Fitting a minibinder to a MarR family regulator

This site on a MarR family transcriptional regulator from Enterobacterales places hydrophobic side chains beside charged ones. A binder must cover the greasy surface without leaving charges cut off from both water and a partner.

Target sequence: MTFMQLEKILLETGRKSDGRALIAYLLDSYDAGVTDTEADSVEAETGLKKTNISAVAKKLSEAKVIEILYLDTSVEGSTLSVLRNGRWSKPFYRLTPQILSLYRRA

Starting minibinder, 73 residues: SEEREILAAARRYLRIRRRRGPPRRRSAREALYTLVARFLLRQPDPPLAREDIRYLKRNHPGAYRGLLELHRQ

The predicted pose of the binder on its target:
Amino acid sequence: MTFMQLEKILLETGRKSDGRALIAYLLDSYDAGVTDTEADSVEAETGLKKTNISAVAKKLSEAKVIEILYLDTSVEGSTLSVLRNGRWSKPFYRLTPQILSLYRRA
Amino acid sequence: SEEREILAAARRYLRIRRRRGPPRRRSAREALYTLVARFLLRQPDPPLAREDIRYLKRNHPGAYRGLLELHRQ
Repeated sequence: MTFMQLEKILLETGRKSDGRALIAYLLDSYDAGVTDTEADSVEAETGLKKTNISAVAKKLSEAKVIEILYLDTSVEGSTLSVLRNGRWSKPFYRLTPQILSLYRRA
Repeated sequence: SEEREILAAARRYLRIRRRRGPPRRRSAREALYTLVARFLLRQPDPPLAREDIRYLKRNHPGAYRGLLELHRQ
């Protein structure tokens, strides 16, 4: 993925400011060793409203900038899965390898 | 050179950003500057491609100029 491709994706979301804020926070989290960031942490640390976070994250996931995962508590040890098992499952956001290759040294 | 100056500006911006800690309110400007600075510094070794600088000056002149102005303070 190139910087210009990411810019086009952000423009097409119609939510470029929210999208940039989300990506910047996920990169900060990644640098701190957190690869899967809970949506509640995004709201707490950025001030973005949950509904705006959810809307932009959906579009970024469709464009393969992030993955949206849900905590699966049906298995001991709790795992993250693309499948949502119940209405209480909170979303987590993971940067894809495509976006990491743009912003990290090899 | 201009390449050296904009790379130095990007490094200084990210250093200052890390020292401030978590922002209480993340603005659209702060998010753009962060992503631009990280993009400029992603290379394992310079040089930064002239096409990337040209793109930033054409499409994000406020971010490009704003980073340089913060660096010169």

All structures and effects on binding here are computed, not measured. Each round mutates the current lead, the best binder so far.

1. Problem: R12, in the binder's first helix, has no steady contact with the target. What does R12H do? Solution: It comes out ahead in the prediction and is kept. H12 makes no steady contact either, so the contacts do not explain the gain.

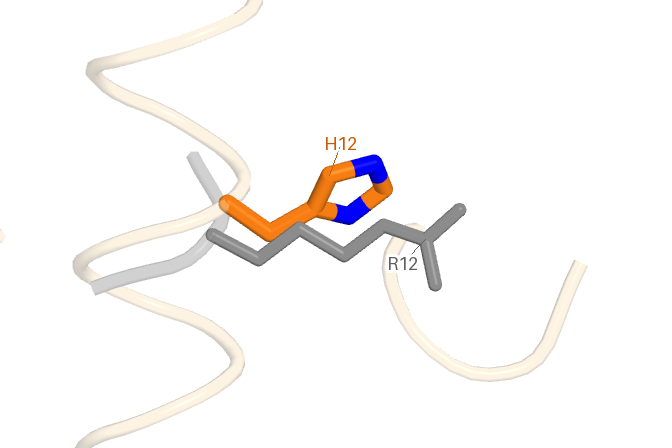
R12H, with no target residue close enough to draw; close-ups show old side chains in gray, new ones in orange and target residues in blue. Here and below, any dashes link polar atoms that lie close in one sampled model; the discussion ignores those that don't recur across predictions.

2. Problem: R38, in the binder's second helix, lies against target L27 and Y103 and forms salt bridges with target D28 and D31. How does R38Y fare? Solution: It is predicted to impair binding greatly and is dropped. The variant cannot be placed reliably on the target, plausibly because neutral tyrosine leaves the acidic pair without this positive partner.

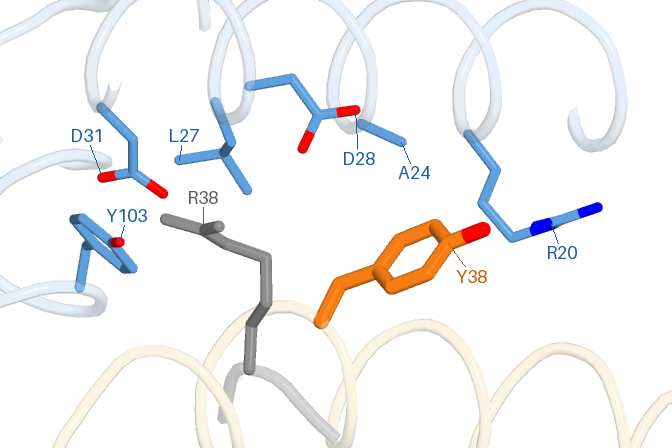
R38Y with target L27, D28, D31 and Y103.

3. Problem: Binder loop residue H60 touches target F3 and hydrogen-bonds to target E7. What follows from H60V? Solution: Predicted binding improves, and this becomes the current lead. V60 only grazes target F3 and M4 and lacks the hydrogen bond, which leaves the gain unexplained.

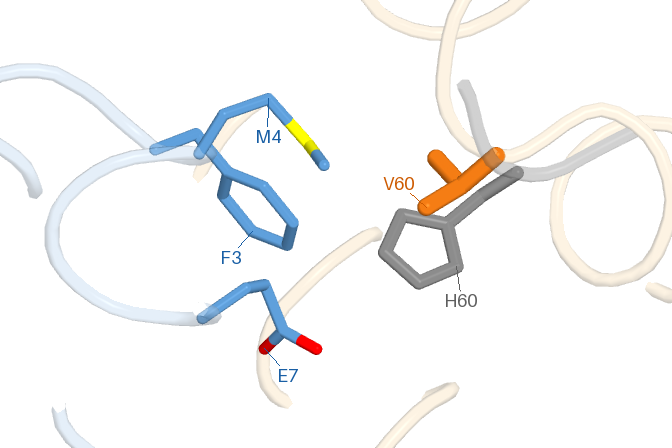
H60V with target F3, M4 and E7.

4. Problem: V36, in the binder's second helix, rests on target F3. What is the effect of V36I? Solution: The variant comes out far behind in the prediction, so V36 stays. No dependable binding arrangement emerges. There may be no room for an extra methyl group among the present neighbors.

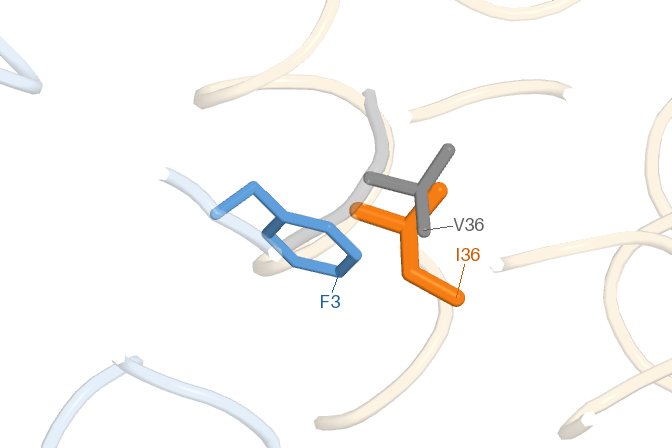
V36I beside target F3.

5. Problem: I16, in the binder's first helix, makes no lasting target contact. Does I16E matter? Solution: It is predicted to improve binding and carries forward. E16 also lacks a steady target partner. Glutamate may suit a water-facing position in this arginine-rich helix, though the contacts offer no evidence.

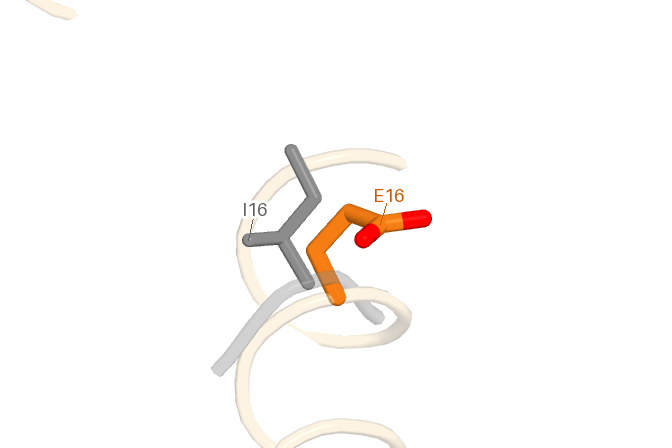
I16E, with no target residue near enough to show.

6. Problem: Binder V36 still sits against target F3. What does V36I do with E16 present? Solution: Again it falls far behind in the prediction and is discarded. Its placement remains uncertain, so E16 apparently does nothing to relieve the suspected crowding.

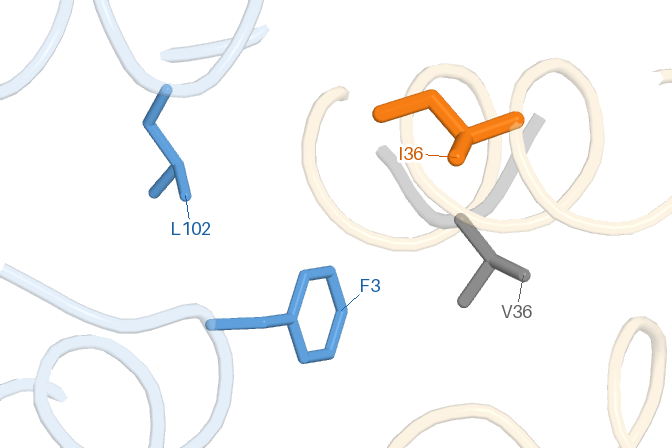
V36I in an overlay, with target F3 and L102.

7. Problem: Binder R38 now touches target L27 and Y103 and forms a salt bridge with target D31. How does R38Y fare here? Solution: Predicted binding is severely impaired, and R38 remains. This time Y38 is modelled against target L27 and Y103, with a hydrogen bond to target D28, while binder R26 and T34 gain contact with target A21 and A24, respectively. Since the packing survives, the lost charge is the likely cost.

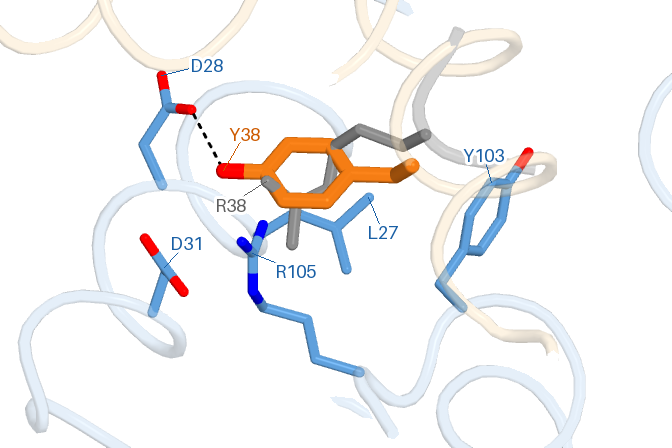
R38Y with target L27, D28, D31, Y103 and R105.

8. Problem: Binder V36 and third-helix L56 both lean on target F3, while binder V60 brushes target F3 and M4. What happens with V36I, L56V and V60H together? Solution: The combination comes out ahead in the prediction, and all three are kept. The binder shifts, with I36, V56 and H60 all against target F3, and H60 again hydrogen-bonded to target E7. Binder R26 gains a salt bridge to target D28, binder R38 a hydrogen bond to target Y103, and binder F39 contact with target T2. Binder L35 and F39 leave target Y103, and binder Y55 loses its hydrogen bond to the target's M4 backbone. The smaller V56 may make room for I36, but no single mutation can be credited.

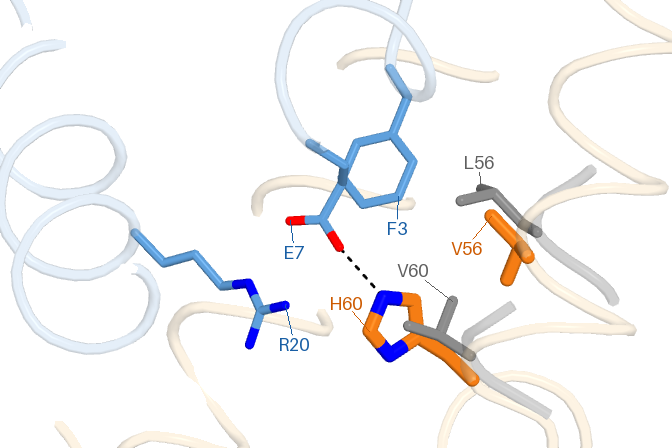
V60H and L56V in an overlay, with target F3, E7 and R20.

9. Problem: In the shifted complex, binder R38 touches target L27, pairs with target D28 and D31, and hydrogen-bonds to target Y103. What does R38Y do now? Solution: It lands far behind in the prediction and is rejected. No trustworthy complex results, again suggesting that the acidic patch needs a positive partner.

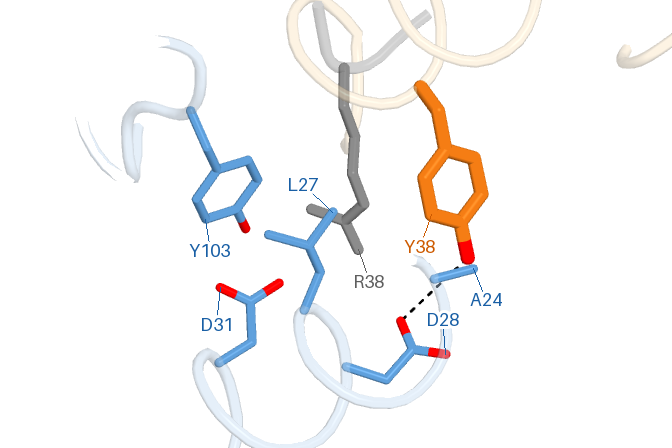
R38Y with target A24, L27, D28, D31 and Y103.

10. Problem: A31, in the binder's second helix, sits against target R20. What comes of A31M? Solution: It is predicted to impair binding, so alanine stays. M31 contacts target A21 instead. The longer side chain probably fits less well where the two helices approach closely.

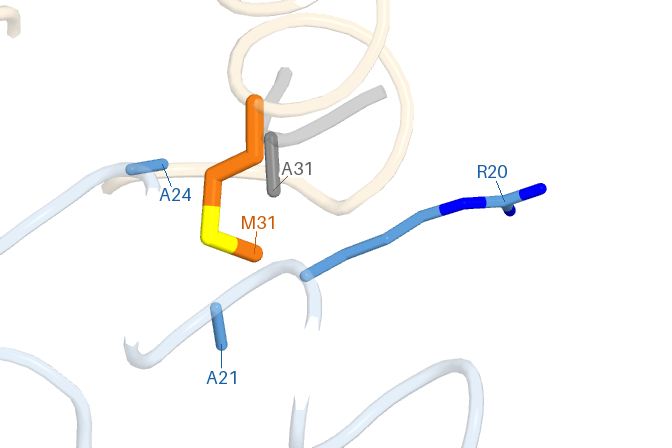
A31M with target R20, A21 and A24.

11. Problem: Binder I36 touches target F3. How does I36E compare? Solution: The prediction puts it far behind, and I36 is retained. The binder finds no reliable position. Burying a carboxylate against a phenyl ring would strip away its water without supplying a countercharge, a likely reason.

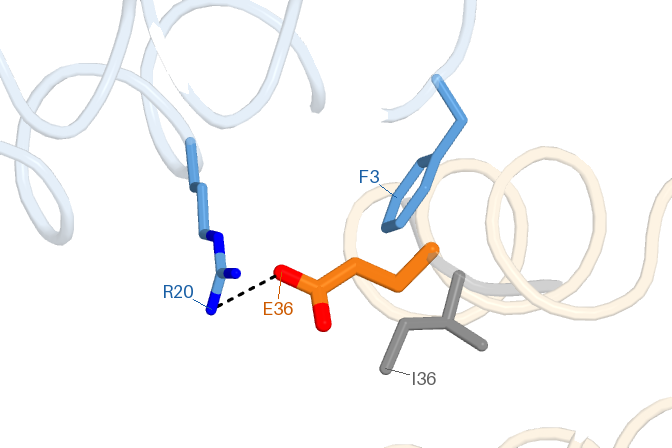
I36E with target F3 and R20.

12. Problem: In the binder's second helix, L32 touches target R20, and L35 nestles among target F3, R20, I23 and A24. In its third helix, L48 meets target T2. What do L32V, L35M and L48F do together? Solution: They are predicted to impair binding sharply, and none is kept. The modelled complex is too uncertain to read. Reshaping these leucines may spoil a close fit, but their effects cannot be separated.

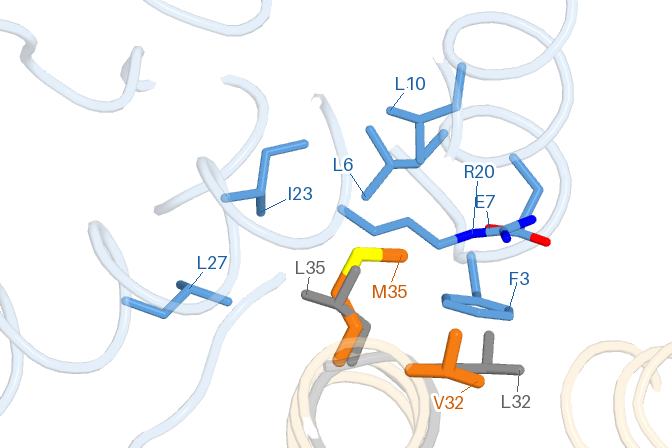
L35M and L32V with target residues including F3, R20 and I23.

13. Problem: D52, in the binder's third helix, touches target T2 and F3 and hydrogen-bonds to the backbone of target F3 and M4. What does D52L change? Solution: It comes out behind in the prediction, and D52 stays. L52 keeps only the contact with target F3. Binder L48 loses target T2, and binder V56 and H60 lose target F3, although binder R26 gains target A21 and A24 and binder Y55 hydrogen-bonds to target E7. Aspartate probably caps exposed backbone NH groups at the start of the target helix, which leucine cannot do.

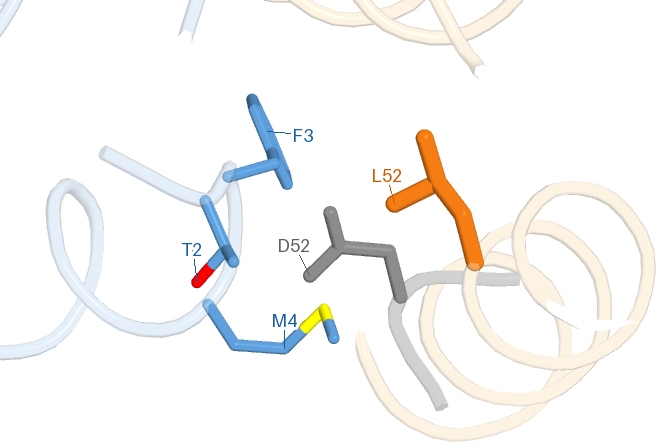
D52L with target T2, F3 and M4.

14. Problem: Binder loop residue R24 skims target E45, binder L35 contacts target F3, R20, I23 and A24, and binder H60 touches target F3 and hydrogen-bonds to target E7. How do R24G, L35F and H60F fare together? Solution: The set comes out far behind in the prediction and is dropped. No convincing placement is found. A ring may be too bulky at position 35, though either other mutation could contribute.

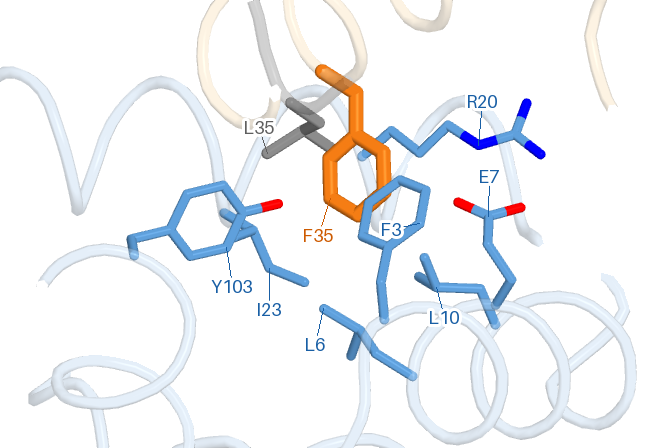
L35F with target residues including F3, R20 and I23.

15. Problem: P47, in the binder's third helix, has no persistent target contact. What is the effect of P47E? Solution: It is predicted to improve binding and joins the current lead. E47 has no such contact either, so any benefit is presumably indirect, perhaps through the helix's shape or the binder's overall charge.

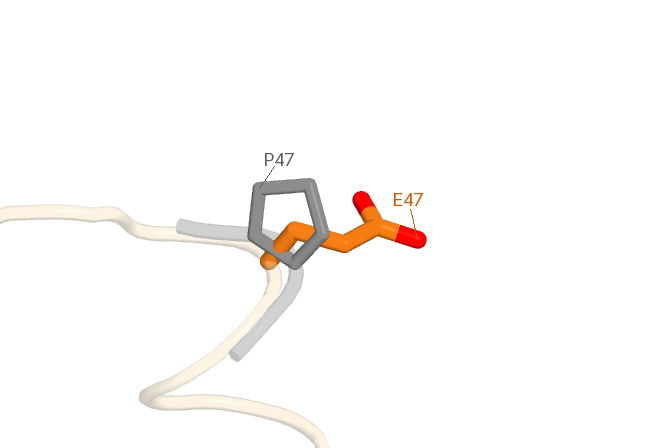
P47E, with no target residue within drawing range.

16. Problem: In a binder loop, R25 lightly touches target E45 and T46, and R26 forms a salt bridge with target D28. Binder R38 touches target L27 and pairs with target D28 and D31. What do R25P, R26G and R38K do? Solution: The prediction is about level, and the current lead stands. P25 grazes target T46 and G47, and G26 makes a backbone-to-backbone hydrogen bond with target T46. K38 keeps both salt bridges and lies against target L27, D28 and Y103. Binder T34 gains target A24, binder F39 trades target M1 and L102 for L27, and binder R42 loses target L102. Lysine seems able to supply the charge, although the loop mutations could mask a cost.

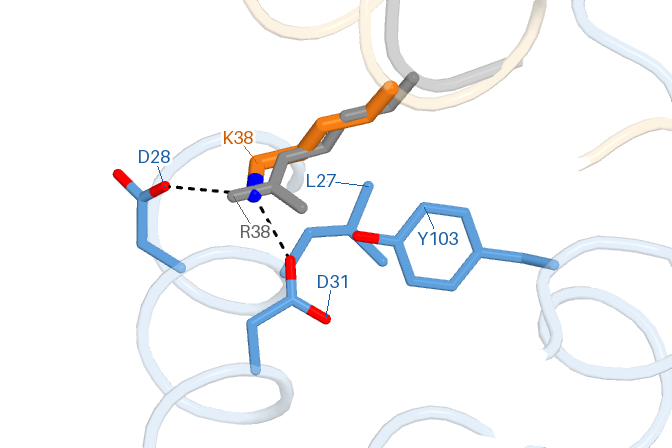
R38K with target L27, D28, D31 and Y103.

17. Problem: Binder L32 lies against target R20. What does L32Q do? Solution: It is predicted to impair binding greatly, so leucine stays. Q32 still touches target R20, but binder L35 loses target F3 and binder F39 loses target M1 and T2. Binder R26 gains a backbone hydrogen bond with target T46, and binder T34 meets target A24. A polar amide here may unsettle the neighboring hydrophobic packing.

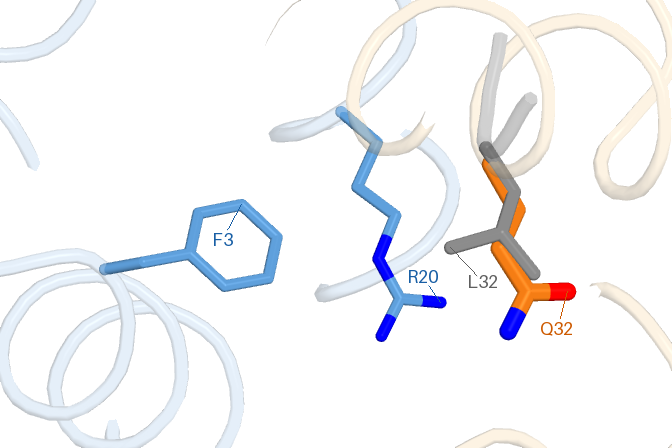
L32Q with target F3 and R20.

The best design overall comes from round 15 and is far ahead of the start in the prediction, with a confidently modelled interface. It carries R12H, I16E, V36I, P47E and L56V, with position 60 back to histidine.

Final sequence: SEEREILAAARHYLRERRRRGPPRRRSAREALYTLIARFLLRQPDPELAREDIRYVKRNHPGAYRGLLELHRQ

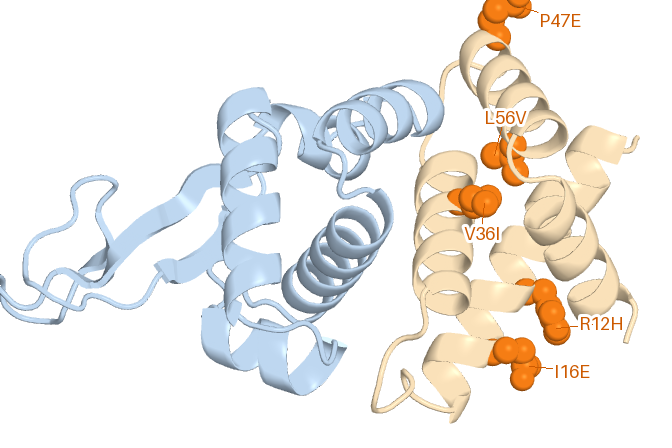
The final complex, with the target pale blue, the binder pale orange and side chains that differ from the start as orange spheres.

What does this target want? The predictions favor a fitted, largely hydrophobic enclosure for target F3, built from binder L35, I36, F39, Y55, V56 and H60, with F39 also reaching target L6, I99 and L102. Sizes appear linked, since I36 is favored only in the company of V56 and H60. Beside target R20, the preferred binder residues are a small A31 and a nonpolar L32.

Among polar contacts, the predictions favor a positive side chain at binder position 38, facing target D28 and D31, and aspartate at binder position 52 to meet the target backbone. Binder R17 and R26 add salt bridges to target D28, while binder H12, E16 and E47 are favored without steady contact. The predictions argue against tyrosine at binder position 38, glutamate at 36, glutamine at 32, methionine at 31 and leucine at 52, and against both tested combinations that replace L35.